Substitutions in a minibinder against a RodZ-like domain

The target is the cytoskeleton protein RodZ-like C-terminal domain-containing protein from Roseomonas sp. TAS13.

Target sequence: MIKRQDGQGRIVLRAAPGPGEGSWVQIRAKGASRPLLSRLLRPGETYTVPAGEGMTLTTGKADALEIIVDGQTSPFLAGRTNVVRDIPLDPDRLRNPAPAGG

Starting binder sequence: SNNLGSDSAFMLFKLNEFKAMVDKLAKSGKADPKVVKKIQKLIAEARKILKDPNMTKKQRDKAADLIEKAEQLYYDLID

Modelled complex:
């Protein structure tokens, strides 16, 4: 069995630093009644997404949030503002998002 | 644009969605009414802050804390 280490989450959420407002974020795992995360990320704050599958992210202010995959900012949210729902927290999909097929 | 205006509108939107969930739970009669009332009070306080056009960043941060506590109580209650 190939096991990812607990502290080896490849996806980091970061509220853009500076004078912005931050971003309220919610992460849900498939089948869970309780979100894994539901809070305001204030400017500069980060959250490391645990290793796993079937997690989605919703943000109410996409332009205030960075999704960092393996140390590089994902293009997934580029050009998006306000609410973006059900973002797949999958490193490969976040690094190479499908063109406007959403 | 005012940094707090955009943030507060989003937070209020999410809080209204959450309030609807709590109101539904309250009407069901299936949950401890003392805990439900506590959740509703936290939501009401947070809504009052977020609706204030003169809200400061310190007040916005307080509203965020109130929402987080209300959500924790809600999800603990329905587990």
């Amino acid at each position: 069995m190939i096991k990812r280490q607990d502290g080896q989450g490849r996806i980091v959420l970061r509220a853009a630093p500076g004078p912005g407002e931050g971003s309220w974020v919610q992460i849900r795992a498939k089948g869970a009644s309780r979100p894994l995360l539901s809070r305001l990320l204030r400017p500069g704050e980060t959250y490391t997404v645990p290793a796993g599958e079937g997690m989605t992210l919703t943000t109410g202010k996409a332009d205030a949030l960075e999704i960092i995959v393996d140390g590089q900012t994902s293009p997934f949210l580029a050009g998006r503002t306000n609410v973006v729902r059900d973002i797949p927290l999958d490193p490969d999909r976040l690094r190479n998002p499908a063109p406007a097929g959403g | 644009s005012n940094n707090l205006g955009s943030d507060s509108a989003f937070m209020l939107f999410k809080l209204n969605e959450f309030k609807a969930m709590v109101d539904k739970l309250a009407k069901s009669g299936k949950a401890d009414p003392k805990v439900v009332k506590k959740i509703q009070k936290l939501i009401a306080e947070a809504r009052k802050i977020l609706k204030d056009p003169n809200m400061t960043k310190k007040q916005r941060d307080k509203a965020a804390d109130l929402i987080e506590k209300a959500e924790q109580l809600y999800y603990d209650l329905i587990d």

All structures and binding outcomes here are model predictions, and experiments might show something different.

1. Problem: Binder E17, on helix 1, forms a salt bridge with target R85, while binder E71, on helix 3, hydrogen-bonds to target S38. How does E17W with E71S change binding? Solution: It sharply erodes predicted binding, leaving no reliable pose. Tryptophan cannot form the salt bridge and serine may be too short for the hydrogen bond, so either could be responsible. The starting design remains the current lead.

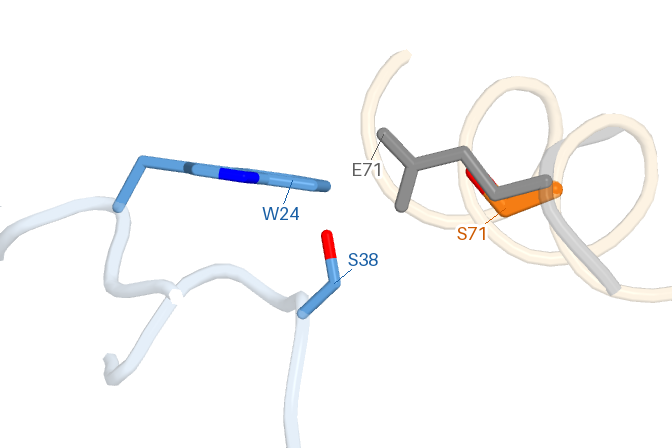
E71S near target W24 and S38, overlaid on the earlier pose, with the old side chain gray, the new orange and target residues blue. Throughout, dashed lines are the polar contacts of just the one model drawn; the text counts only contacts that most of the models share.

2. Problem: On helix 3, binder I67 rests against target W24, and binder D76 pairs with target R34. I67S with D76W: keep or toss? Solution: Toss; predicted binding is far worse, with no trustworthy placement. The variant gives up both a nonpolar contact and a charge pair, and their costs cannot be separated.

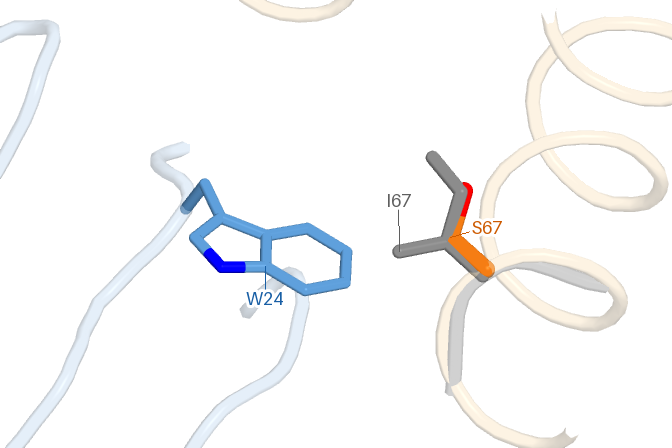
I67S beside target W24, overlaid on the earlier pose.

3. Problem: Binder R60, on helix 3, hydrogen-bonds to the backbone of target E21 and lies against target L40. Does R60F make the binder stick better? Solution: No, predicted binding stays roughly where it was, and the current lead stands. The ring contacts target E21 and L40, perhaps offsetting the lost hydrogen bond.

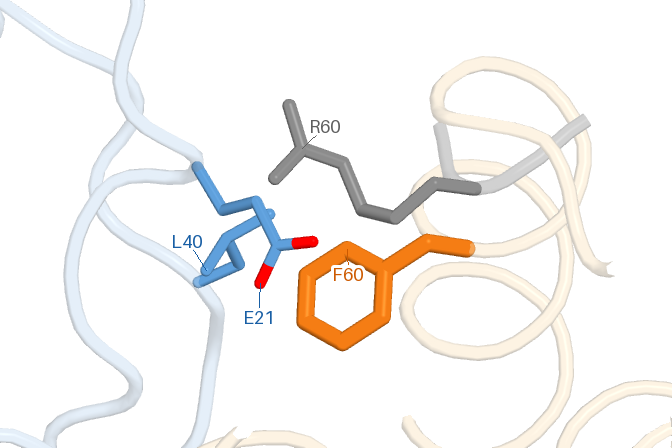
R60F with target E21 and L40.

4. Problem: Binder F13, on helix 1, grazes target V83 and R85, and binder E71 hydrogen-bonds to target S38. Is F13Y with E71Q worth synthesizing for tighter binding? Solution: Yes, predicted binding improves, and this variant becomes the current lead. Binder Y13 only brushes target R85, but binder Q71 bonds to both the side chain and backbone of target S38. An amide can donate as well as accept hydrogen bonds, which may explain the gain, although neither substitution is tested alone.

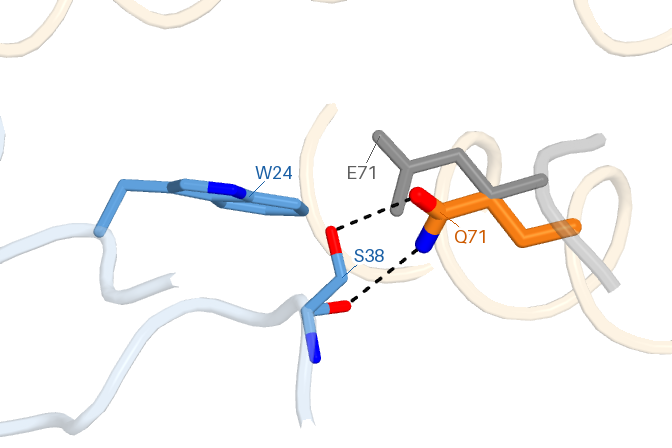
E71Q with target W24 and S38.

5. Problem: Binder A64, on helix 3, sits against target L40. What does A64H do to the interaction? Solution: It greatly loosens the predicted interaction, and no dependable pose emerges. The bulkier, more polar histidine probably does not fit where a methyl group meets leucine. The substitution is dropped.

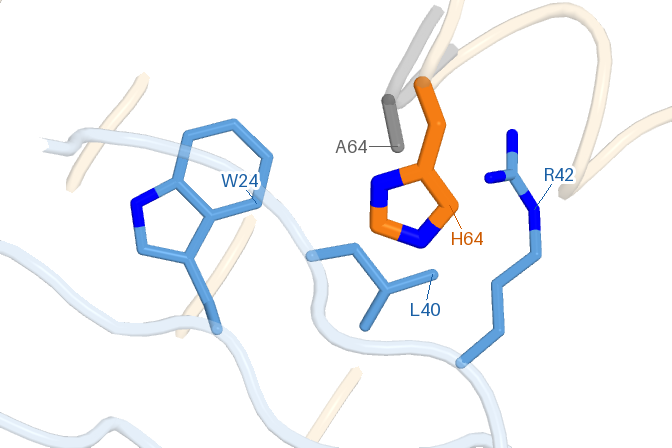
A64H among target W24, L40 and R42.

6. Problem: Late in helix 3, binder Y75 lies against target R34 and P35, and binder D76 pairs with target R34. What verdict would you give Y75Q with D76W? Solution: Very unfavourable; predicted binding plunges and the pose is uncertain. The variant, which is discarded, removes both an aromatic surface and a negative charge beside this target loop, and either may matter.

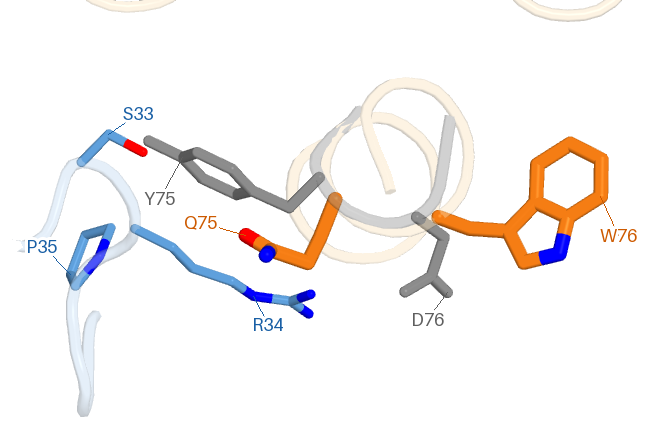
Y75Q and D76W near target S33, R34 and P35, overlaid on the earlier pose.

7. Problem: Binder K14, on helix 1, hydrogen-bonds to target Q26, and binder E68, on helix 3, leans on target R39. How does K14N with E68D change binding? Solution: It severely erodes predicted binding, so neither is kept. Binder N14 retains the hydrogen bond and touches target W24, while binder D68 forms a salt bridge with target R39. These contacts do not explain the drop, though weakened contacts elsewhere, at target G60 and S38, may contribute.

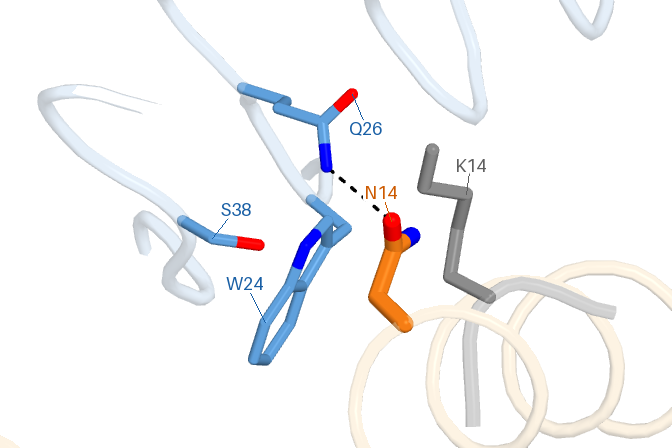
K14N with target W24, Q26 and S38.

8. Problem: Binder D7, on helix 1, nestles against target S23, G60 and K61 and bonds to the backbone of target W24. Binder D76 pairs with target R34. D7Y with D76R: keep or toss? Solution: Toss; predicted binding is much worse, without a credible pose. Tyrosine may crowd a snug polar site, while arginine would face a like charge; either could do the damage.

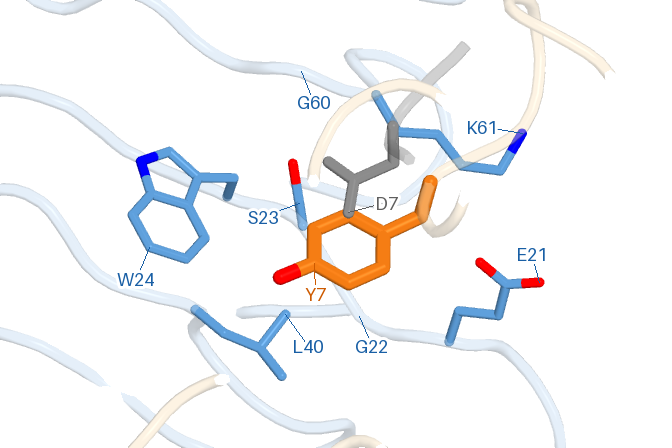
D7Y among target E21, G22, S23, W24, L40, G60 and K61.

9. Problem: Binder S6, on helix 1, hydrogen-bonds to target N82 and the backbone of target G60. Does S6D help the binder stick? Solution: No, predicted binding hardly moves, and serine stays. The aspartate trades those bonds for a salt bridge with target K61, apparently an even exchange.

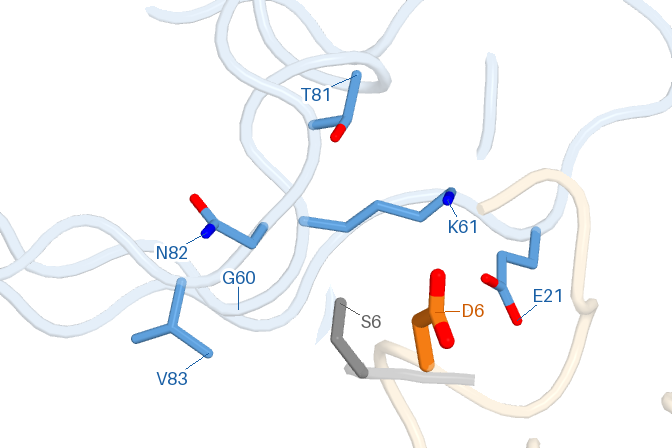
S6D with target E21, G60, K61, T81, N82 and V83.

10. Problem: Binder K14 hydrogen-bonds to target Q26. Is K14I worth making for tighter binding? Solution: Yes, predicted binding improves, making this the current lead. Isoleucine lies against target Q26, binder D7 gains a backbone hydrogen bond with target G60, and binder E68 contacts target W24, though a few other contacts disappear. A nonpolar side chain may suit this strand surface better than a charged one.

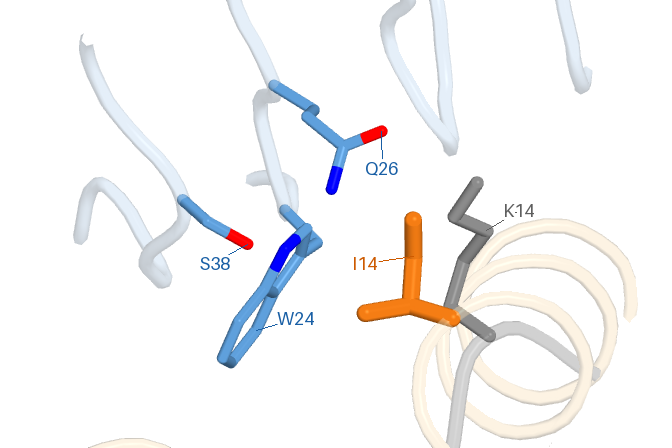
K14I with target W24, Q26 and S38.

11. Problem: Binder E17 now only skims target R28. What does E17R do to the interaction? Solution: It loosens the predicted interaction and is set aside. The arginine finds no stable partner, and binder E68 loses its contacts with target W24 and L40. A positive charge near target R28 is plausibly repelled.

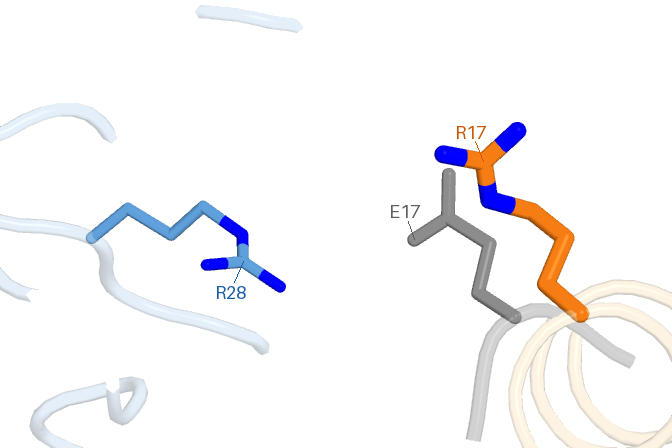
E17R near target R28.

12. Problem: Binder Q71 hydrogen-bonds to the side chain and backbone of target S38. What is your verdict on Q71F? Solution: Unfavourable; predicted binding goes down, so glutamine stays. The ring touches target S38 but cannot replace the hydrogen bonds, suggesting that this site prefers a polar partner.

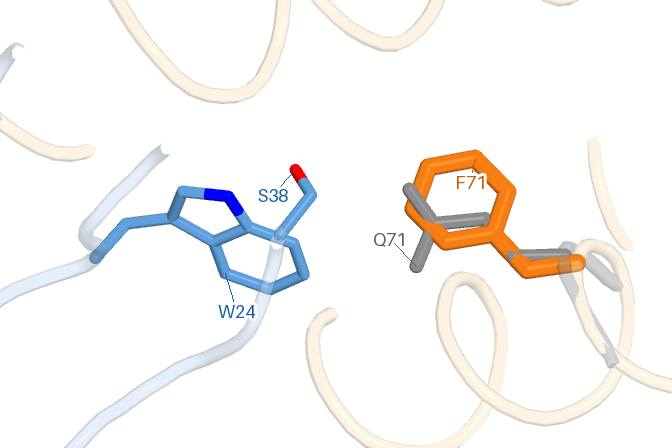
Q71F with target W24 and S38.

13. Problem: Binder F10, on helix 1, contacts target W24, Q26, T58, G60 and V83, and binder Y75 rests on target R34. How does F10T with Y75E change binding? Solution: It heavily erodes predicted binding, and the current lead stands. Binder T10 reaches only target G60, while binder E75 scarcely meets target R34 despite its opposite charge. Both rings probably supply useful packing, but their shares are unresolved.

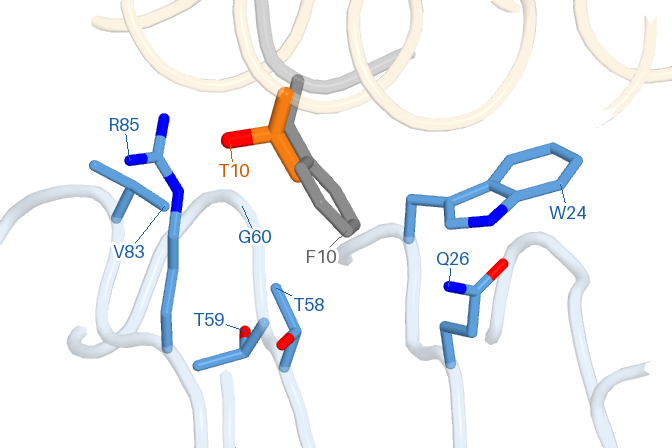
F10T with target W24, Q26, T58, T59, G60, V83 and R85.

14. Problem: Binder Y13 brushes target R85, and binder A64 fits against target W24 and L40. Y13L with A64S: keep or toss? Solution: Toss; predicted binding falls steeply. Binder L13 remains peripheral. Binder S64 bonds to the backbone of target L40 but loses target W24, and binder E68 loses its contacts with both. A hydroxyl may disturb this tight nonpolar fit, though Y13L could also contribute.

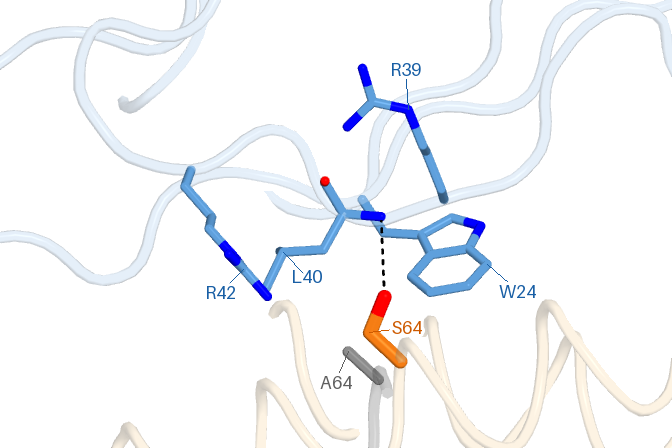
A64S with target W24, R39, L40 and R42.

15. Problem: Binder E68 lies against target W24 and R39 and hydrogen-bonds to the backbone of target L40. Does E68L make the binder stick better? Solution: No, it worsens predicted binding and is dropped. Leucine only grazes target S38 and R39, probably lacking the reach and polar tip that suit this strand.

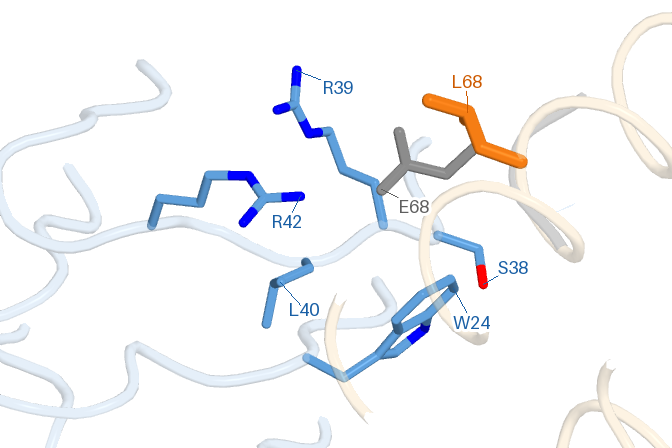
E68L with target W24, S38, R39, L40 and R42.

16. Problem: Binder N2, in the N-terminal loop, hydrogen-bonds through its backbone to target E21. Binder R60 bonds to the backbone of target E21 and touches target L40. Is N2H with R60L worth synthesizing? Solution: No, it is predicted to bind worse. Binder H2 has no lasting contact, and binder L60 touches only target E21. Losing these contacts, along with hydrogen bonds to target G60, may be the cost, but neither substitution can be singled out.

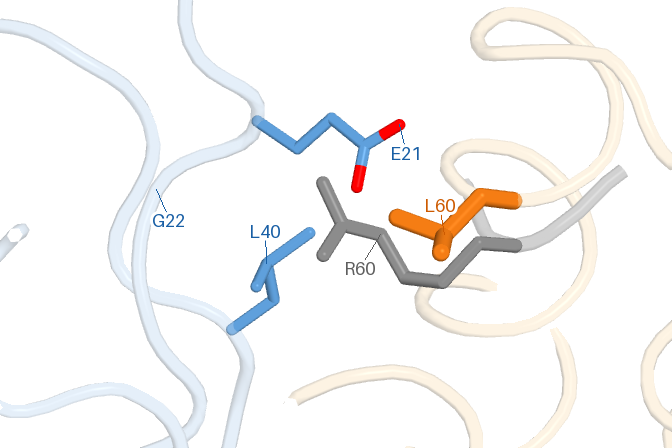
R60L with target E21, G22 and L40.

17. Problem: Binder D7 sits against target S23 and bonds to the backbones of target W24 and G60. Binder R60 contacts target E21 and L40. What does D7N with R60F do to the interaction? Solution: It tightens the predicted interaction, and the variant becomes the current lead. Binder N7 keeps both bonds and adds others to target E21 and the backbone of target G22. Binder F60 lies against target E21 and L40. R60F alone was neutral in the starting design, which hints that the uncharged, hydrogen-donating asparagine drives the gain, although the background has since changed.

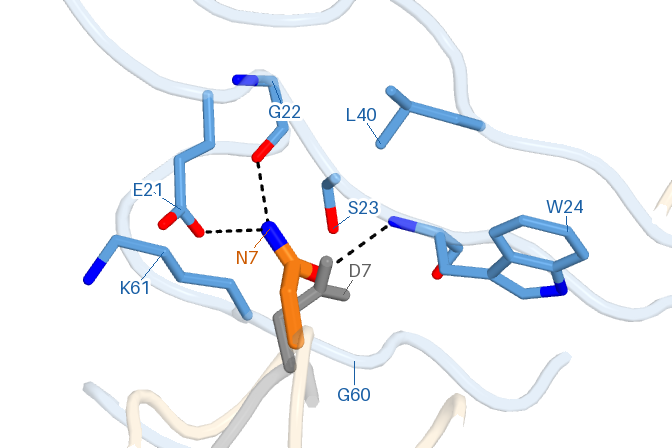
D7N among target E21, G22, S23, W24, L40, G60 and K61.

The best design carries D7N, F13Y, K14I, R60F and E71Q. It has a confidently modelled interface and is predicted to bind far better than the start.

Final binder sequence: SNNLGSNSAFMLYILNEFKAMVDKLAKSGKADPKVVKKIQKLIAEARKILKDPNMTKKQFDKAADLIEKAQQLYYDLID

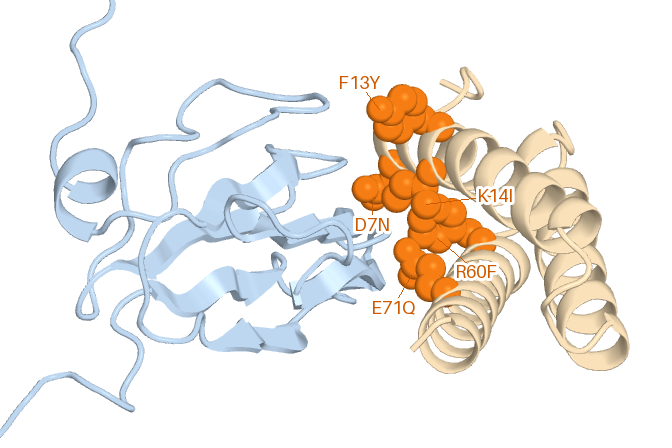
The final complex, with the target pale blue, the binder pale orange and the changed side chains as orange spheres.

The predictions favor a nonpolar core around target W24, formed by binder F10, M11, I14 and I67, with a small alanine at binder position 64 against target L40. Binder position 60 accepts arginine or phenylalanine beside target E21 and L40.

Around that core, they favor amides at binder position 7, facing the target's E21 to W24 stretch and G60, and at binder position 71, facing target S38. The best design also retains binder E68 against target R39, binder Y75 against target R34 and P35, and salt bridges from binder D65 and D79 to target R42 and R34, respectively.

On the binder, the predictions argue against a bulky residue at 64, a positive charge at 17, and nonpolar replacements at 68 or 71. Shrinking F10, I67 or Y75, enlarging residue 7 or replacing D76 also looks risky, though that evidence comes only from paired substitutions.